Biochemist: An arginine stands at the edge of a helical patch of leucines and phenylalanines on our target, the RNA polymerase sigma-70 factor from Flavobacteriales.

The target sequence is: MTSSNQFGKIQQGDKKAFESLFRDRYSAMCNFANSYLNDYSQSEDIVQAVFIKLWEKRSEIHIESSVDGFLFQSIKNSCLNELKHDKVKSKHRAHVLYTDSAATETDYIEAKELNEIIQERIQALPEKRREIFKLSRENGLRYAEIAEKLNISIKTVETQMSLSLKYLRENLKHLFSLLVLFLEGFK

The starting minibinder, 67 residues long, is: MSEEELQKFKEHLIELIAFGISEMMEETKDEEIKEALKAYGKQAIEQVENSDFKGAGRTLRKAQNAQ

Here is the predicted structure of the unmutated complex.
């Protein structure tokens, strides 16, 4: 069942479809919110509020891409509003959101924040594992070159890369869908 | 947006694209799908370099649908 078909059932009042969506997405969406707020309890509150609003406004919401994309965007917006309310900094200006300039600046901020999530997760890797990962992915070194550079076996490089990718996959599993949604939203 | 900020923006997007495509390629054993994913990734990166962000998004959606 596709995400679009599942939301159609939710719009018709199918409580089991809604419960299934909530159950299947809750942990990932809380982790996503936590990447902005660094407060898991507050992240849970935001995710719950977003799902409650989805249910309450189900007949009014038009989703053109996917319910996953809509939910992650809604959570992101709620997280950003929370941060704006307390600590609006820099070039992000809420009261100028009506202009084309504000839309462009908002799009840049969103892309930067997505990349910061990836960089934060990379920084969470153990120091040696992180070094190997960066040499491969940021510097373009082949595994044999990394092994030679760090004076370790190629098997060790392979193992550390596999562990890095597994960790990143588990922690970033919806990031690609968000990236697609973000890019398609450009005018 | 300054030229420096725009270039950093593009670099962030390219890194995200490369990561996502690489993950998708690792999850499939079909060599034809892997080749298609690589081609879509390359096209999307070129589109970002040329500031065709909406085009890059459409290209990546094709990559999602190829799996």
């Amino acid at each position: 069942m596709t995400s679009s078909n599942q939301f159609g059932k939710i719009q018709q009042g199918d409580k089991k479809a809604f419960e299934s969506l909530f159950r299947d997405r809750y942990s990932a969406m809380c982790n996503f919110a936590n990447s902005y707020l660094n407060d898991y309890s507050q992240s849970e509150d935001i995710v719950q509020a977003v799902f409650i609003k989805l249910w309450e406004k189900r007949s009014e919401i038009h989703i053109e891409s996917s319910v996953d994309g809509f939910l992650f965007q809604s959570i992101k917006n709620s997280c950003l509003n929370e941060l704006k309310h307390d600590k609006v900094k820099s070039k992000h200006r809420a009261h100028v959101l009506y202009t084309d300039s504000a839309a462009t600046e908002t799009d840049y901020i969103e892309a930067k924040e997505l990349n910061e999530i990836i960089q934060e997760r990379i920084q969470a890797l153990p120091e040696k594992r992180r070094e190997i990962f960066k040499l491969s992915r940021e510097n373009g070194l082949r595994y044999a070159e990394i092994a030679e550079k760090l004076n370790i076996s190629i098997k060790t490089v392979e193992t550390q890369m596999s562990l890095s990718l597994k960790y990143l996959r588990e922690n970033l599993k919806h990031l690609f869908s968000l990236l697609v949604l973000f890019l398609e939203g450009f005018k | 947006m300054s030229e420096e900020e725009l270039q950093k923006f593009k670099e962030h997007l390219i890194e995200l694209i490369a990561f996502g495509i690489s993950e998708m390629m690792e999850e499939t054993k079909d060599e034809e799908i892997k080749e298609a994913l690589k081609a879509y990734g390359k096209q999307a990166i070129e589109q970002v370099e040329n500031s065709d962000f909406k085009g890059a998004g459409r290209t990546l959606r094709k990559a999602q649908n190829a799996q």

How do they meet?

Structural biologist: Binder helices 1 and 3 lie against that patch, near the arginine, target R169. All structures here, and all gains or losses in binding, are computed rather than measured.

Biochemist: What does the first trial, E23D/G57D, do?

Structural biologist: It is expected to reduce affinity. Binder E23 in helix 1 originally forms a salt bridge with target R169, while G57 in helix 3 grazes target V180, L183 and E184. The variant cannot be placed reliably. A shortened acid at 23 or a crowded charge at 57 could be responsible.

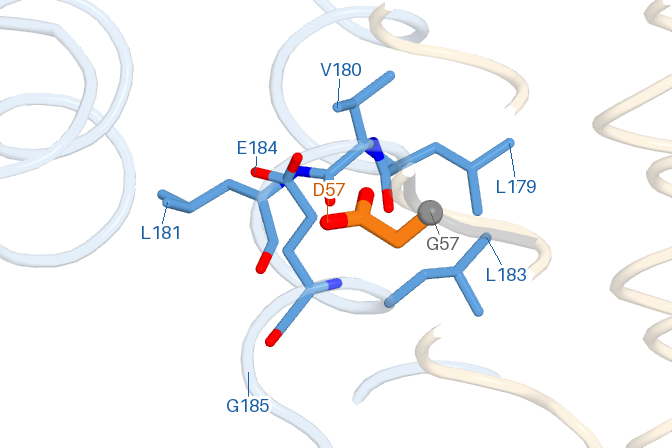
G57D overlaid on the earlier pose near target V180, L183 and E184, with the old residue gray, the new orange and the target's residues blue. Each close-up shows one of several predicted models, with close polar atoms joined by dashes; a bond that most other predictions lack is treated as absent in the text.

Biochemist: And H12S/L16N, in helix 1?

Structural biologist: That pair is expected to hurt too. Binder H12 hydrogen-bonds to target N115, and L16 nestles against target L114, I118 and L179. No dependable pose emerges afterward. Asparagine probably suits that greasy surface poorly, though serine may share the blame.

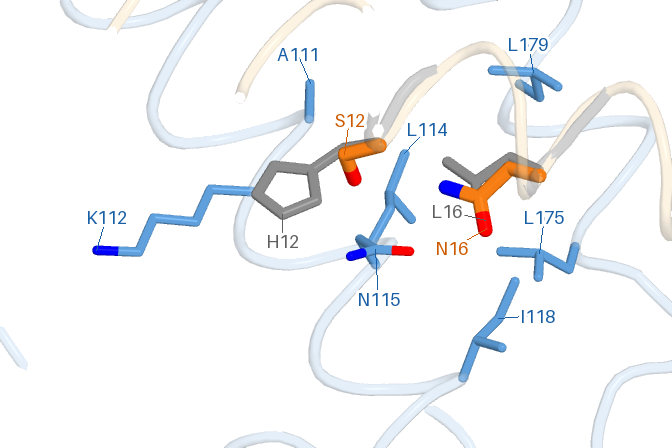
H12S/L16N on the earlier pose, near target L114, N115, I118 and L179.

Biochemist: What about E5L?

Structural biologist: It is expected to enhance affinity, and is carried forward. Early in helix 1, glutamate only brushes target Y108, whereas leucine rests against target E105 and Y108. A nonpolar side chain plausibly covers the aromatic ring better.

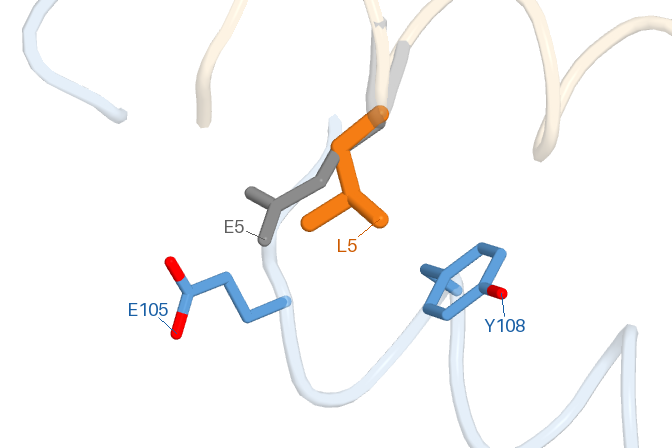
E5L beside target E105 and Y108, with the old binder overlaid on the new pose.

Biochemist: Suppose H12N/E15L is added.

Structural biologist: This is expected to help, and both replacements stay. Binder N12 keeps histidine's side-chain hydrogen bond to target N115 and trades contacts with Y108, A111 and K112 for I118. Position 15, formerly skimming target N115, now lies against R137. The binder shifts: L5 loses its contacts, while E11 gains a backbone hydrogen bond with target R137. Neither replacement can be credited alone.

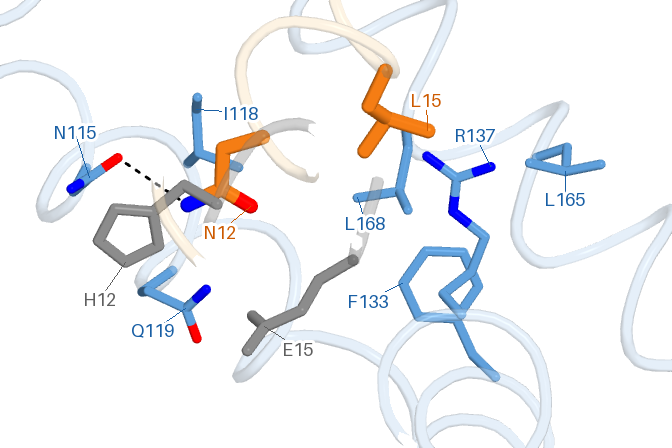
H12N/E15L with target N115, I118 and R137.

Biochemist: How does I14R/S22N compare?

Structural biologist: Predicted affinity is about unchanged, so neither is kept. Binder position 14 has no lasting target contact either way. Further along helix 1, S22 gives up its hydrogen bond to target R169, which suggests that bond is dispensable.

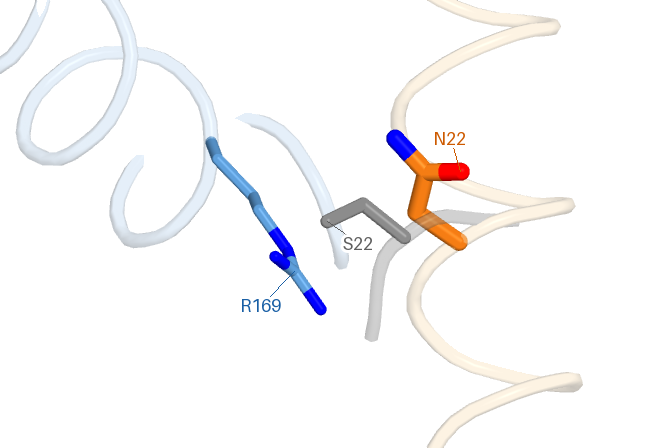
S22N beside target R169.

Biochemist: Over in helix 3, what does R61F do?

Structural biologist: It is expected to reduce affinity. Arginine lies along target V180 and forms a salt bridge with E184. Phenylalanine scarcely reaches either, and the lost charge pairing probably matters.

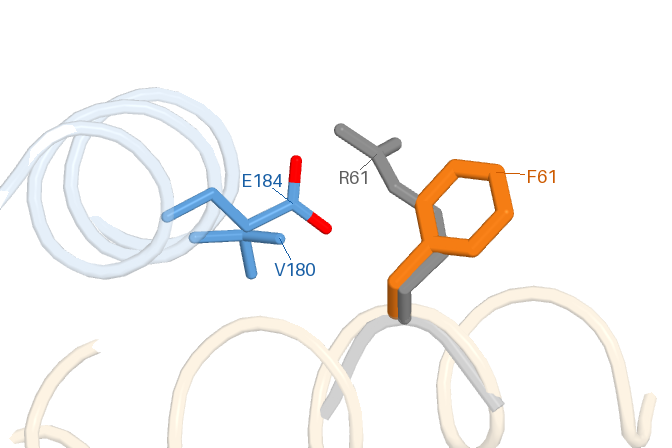
R61F near target V180 and E184, with the old binder overlaid on the new pose.

Biochemist: And F9L/L15E?

Structural biologist: Together they are expected to hurt. Binder F9 contacts target A111, N115, F182 and F186; leucine retains only F186 and meets D107 and Y108. Binder position 15 leaves target R137, and helix 1 shifts toward its earlier contacts. Either replacement might drive that move.

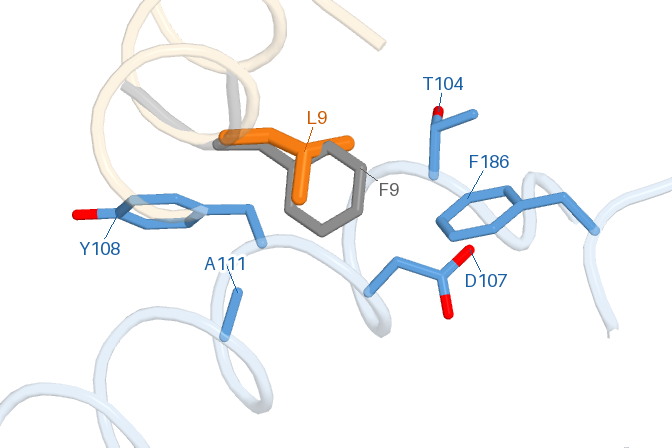
F9L near target D107, Y108 and F186, with the old binder overlaid on the new pose.

Biochemist: What happens with G57N?

Structural biologist: It is expected to reduce affinity. Asparagine makes fuller contact with target L183 than glycine does, but binder L60 loses its packing against target V180, and R61 against target E184. A side chain here may prop helix 3 away, which would also fit the trial containing G57D.

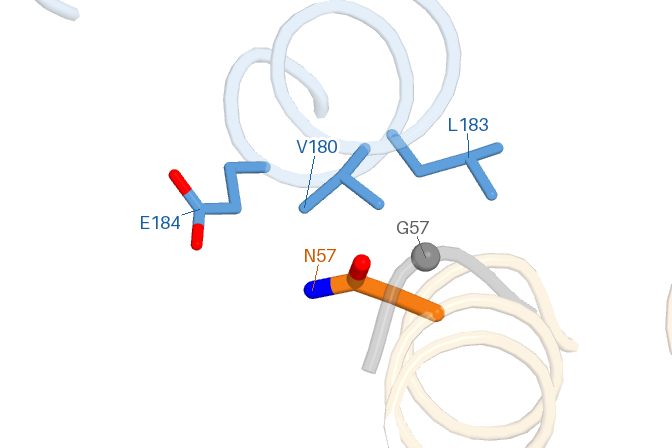
G57N among target V180, L183 and E184.

Biochemist: How about E23K/A56E?

Structural biologist: That is expected to hurt badly, leaving no trustworthy pose. Binder E23 pairs with target R169 and K173, although the acidic E170 is close; lysine would face those positive charges with its own. A56E also puts an acid beside target L183, so the blame cannot be divided.

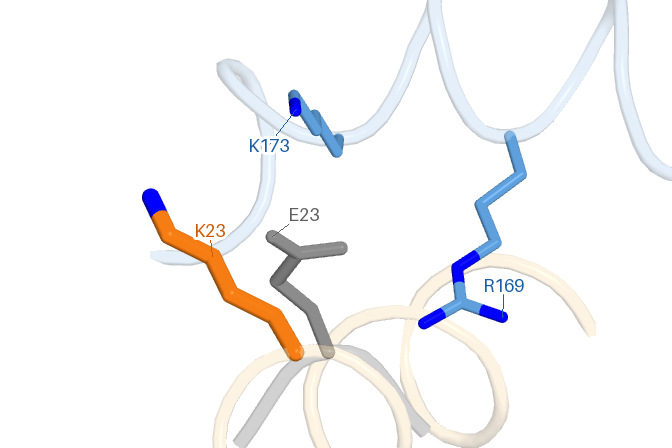
E23K on the earlier pose, near target R169 and K173.

Biochemist: And F19N alone?

Structural biologist: It is expected to reduce affinity sharply. From helix 1, the ring sits among target L165, L168, R169 and L172. With asparagine, the binder has no convincing placement, presumably because a small polar amide cannot fill that largely hydrophobic hollow.

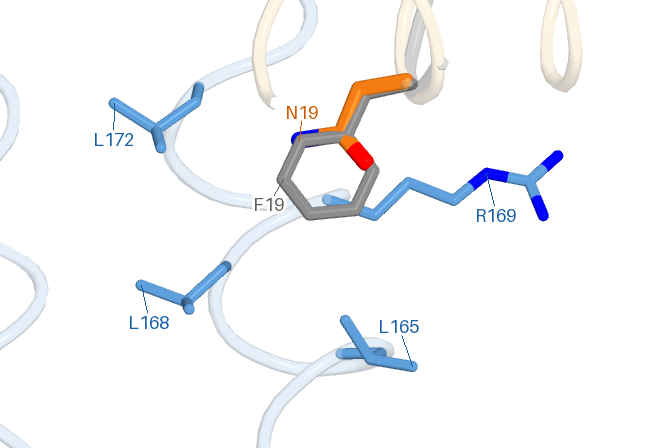
F19N on the earlier pose, among target L165, L168, R169 and L172.

Biochemist: What does F53Y do?

Structural biologist: This helix 3 replacement is expected to hurt. Both rings lean on target L183 and F186, so the contacts do not explain the loss.

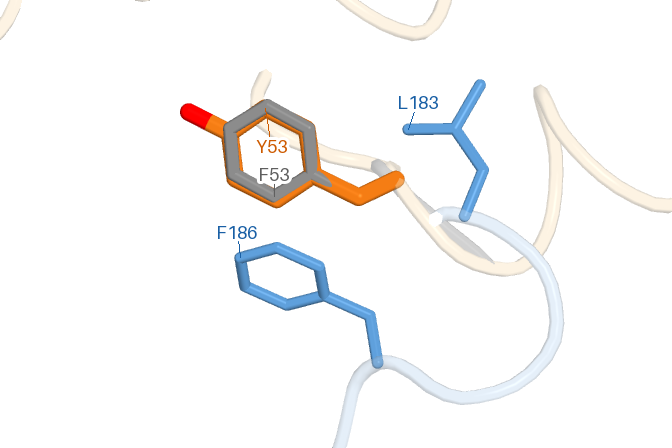
F53Y beside target L183 and F186, with the old binder overlaid on the new pose.

Biochemist: What of E26D?

Structural biologist: Affinity is expected to hold steady, and E26 stays. Either acid at this spot in helix 1 forms a salt bridge with target R169, so length seems unimportant here.

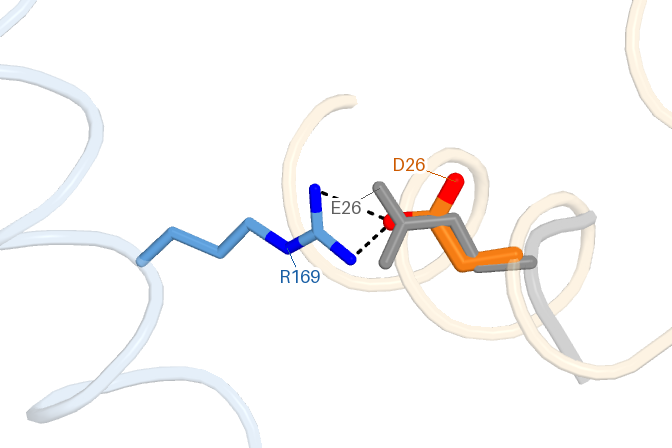
E26D beside target R169.

Biochemist: How does F19Y fare?

Structural biologist: It is expected to reduce affinity. The ring keeps target L172 but leaves L165, L168 and R169 for I118, I122 and F133 as the binder shifts. The original hollow may tolerate a hydroxyl poorly, consistent with F19N.

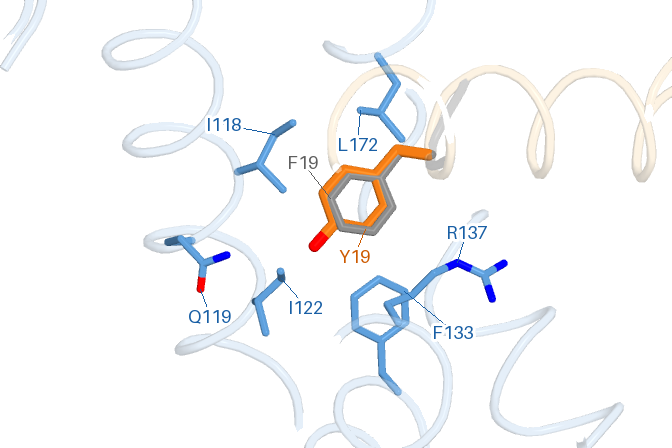
F19Y near target I118, I122, F133 and L172, with the old binder overlaid on the new pose.

Biochemist: And A56V?

Structural biologist: That is expected to hurt. Valine presses on target L183, which alanine hardly reaches, but its helix 3 neighbor F53 loses that same contact. The extra bulk may displace a more useful partner.

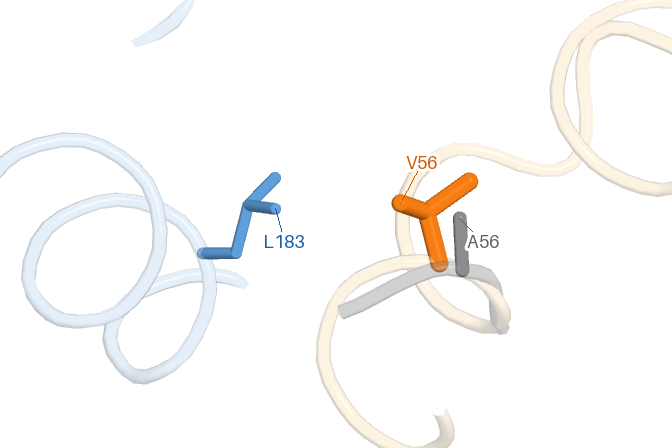
A56V beside target L183, with the old binder overlaid on the new pose.

Biochemist: What comes of L13A/A36L?

Structural biologist: It is expected to enhance affinity greatly, giving the best design so far. Binder position 13 exchanges target L183 for L179, while binder L5, K8 and F9 gain target K112, N115 and L114, respectively. Alanine may let helix 1 settle closer. Position 36, in helix 2, has no persistent target contact, but leucine could alter the binder's own packing, so the credit belongs to the pair.

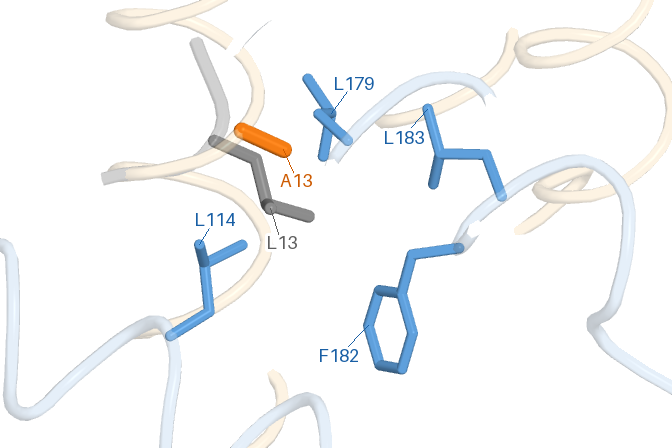
L13A with target L114, L179, F182 and L183.

Biochemist: What if L5E restores the original glutamate?

Structural biologist: Little change in affinity is expected, and L5 remains. Leucine touches target K112, whereas glutamate lies against Y108 and hydrogen-bonds to it. Leucine's earlier advantage apparently depends on the pose and surrounding sequence.

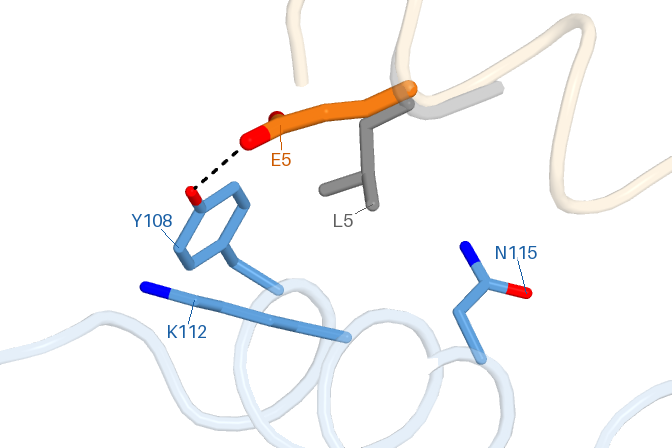
L5E near target Y108, K112 and N115.

Biochemist: And E11D/A13I?

Structural biologist: The pair is expected to reduce affinity. Binder position 11 loses the backbone hydrogen bond with target R137. Isoleucine adds target L183 to L179, yet the recently gained contacts of binder L5, K8 and F9 vanish. That fits a preference for a small residue at 13 without isolating it.

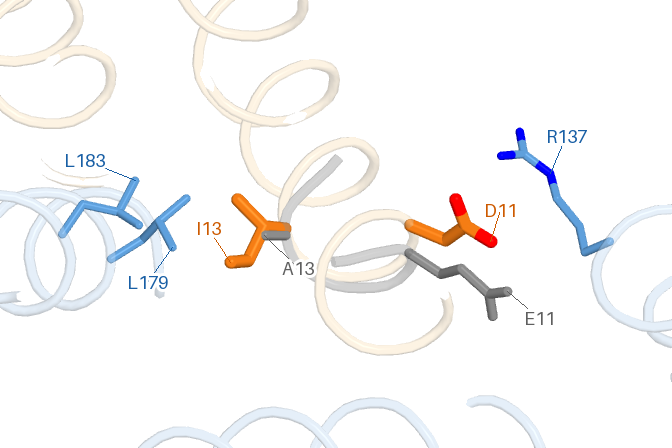
E11D/A13I with target R137, L179 and L183.

Biochemist: What does M1D do?

Structural biologist: It is expected to be neutral, and is not adopted. Methionine, in the binder's opening loop, touches target Y108; aspartate finds no regular partner, suggesting that contact adds little.

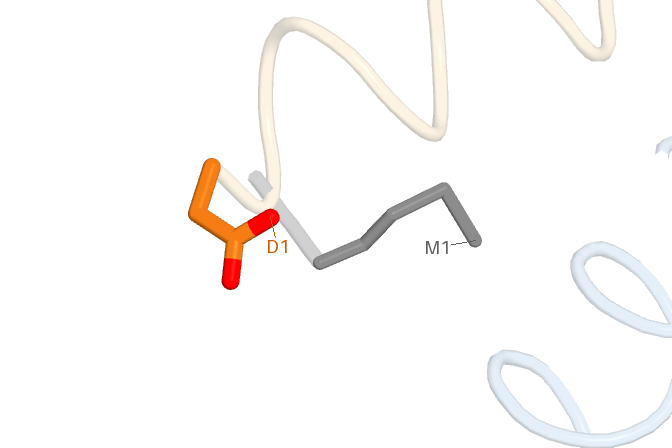
M1D, with the old binder overlaid on the new pose and no target residue near enough to draw.

Biochemist: Which design comes out best overall?

Structural biologist: The one carrying E5L/H12N/L13A/E15L/A36L, which is expected to bind far better than the start and has a confidently modelled interface.

Its sequence is: MSEELLQKFKENAILLIAFGISEMMEETKDEEIKELLKAYGKQAIEQVENSDFKGAGRTLRKAQNAQ

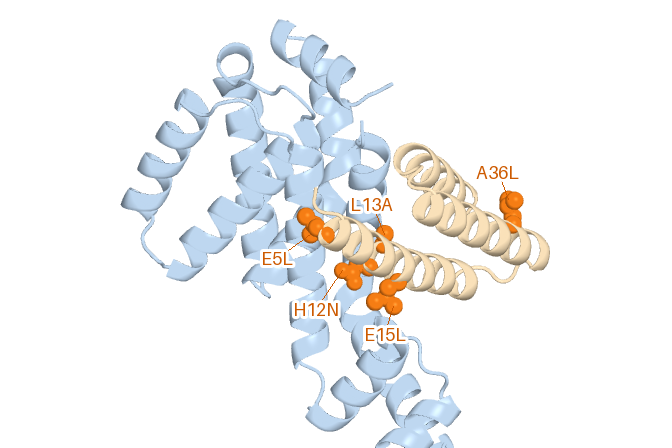
The final complex, with the target pale blue, the binder pale orange and side chains that differ from the start as orange spheres.

Biochemist: So what does this target want from a binder?

Structural biologist: The predictions favor a hydrophobic center with charged edges. On binder helix 1, that means phenylalanine at 19 among the target's leucines, probably with leucine at 16 and phenylalanine at 9. Acids at 23 and 26 face target R169, with either length accepted at 26. Binder N12 with L15, and A13 with L36, are favored as pairs, although neither leucine holds a steady target contact in the final model.

On helix 3, the predictions favor phenylalanine at 53 against target L183 and F186, small residues at 56 and 57, and arginine at 61 opposite target E184. They argue against polar groups at 19, added bulk at 56 or 57 and, less certainly, a polar residue at 16, bulk at 13 or a positive charge at 23.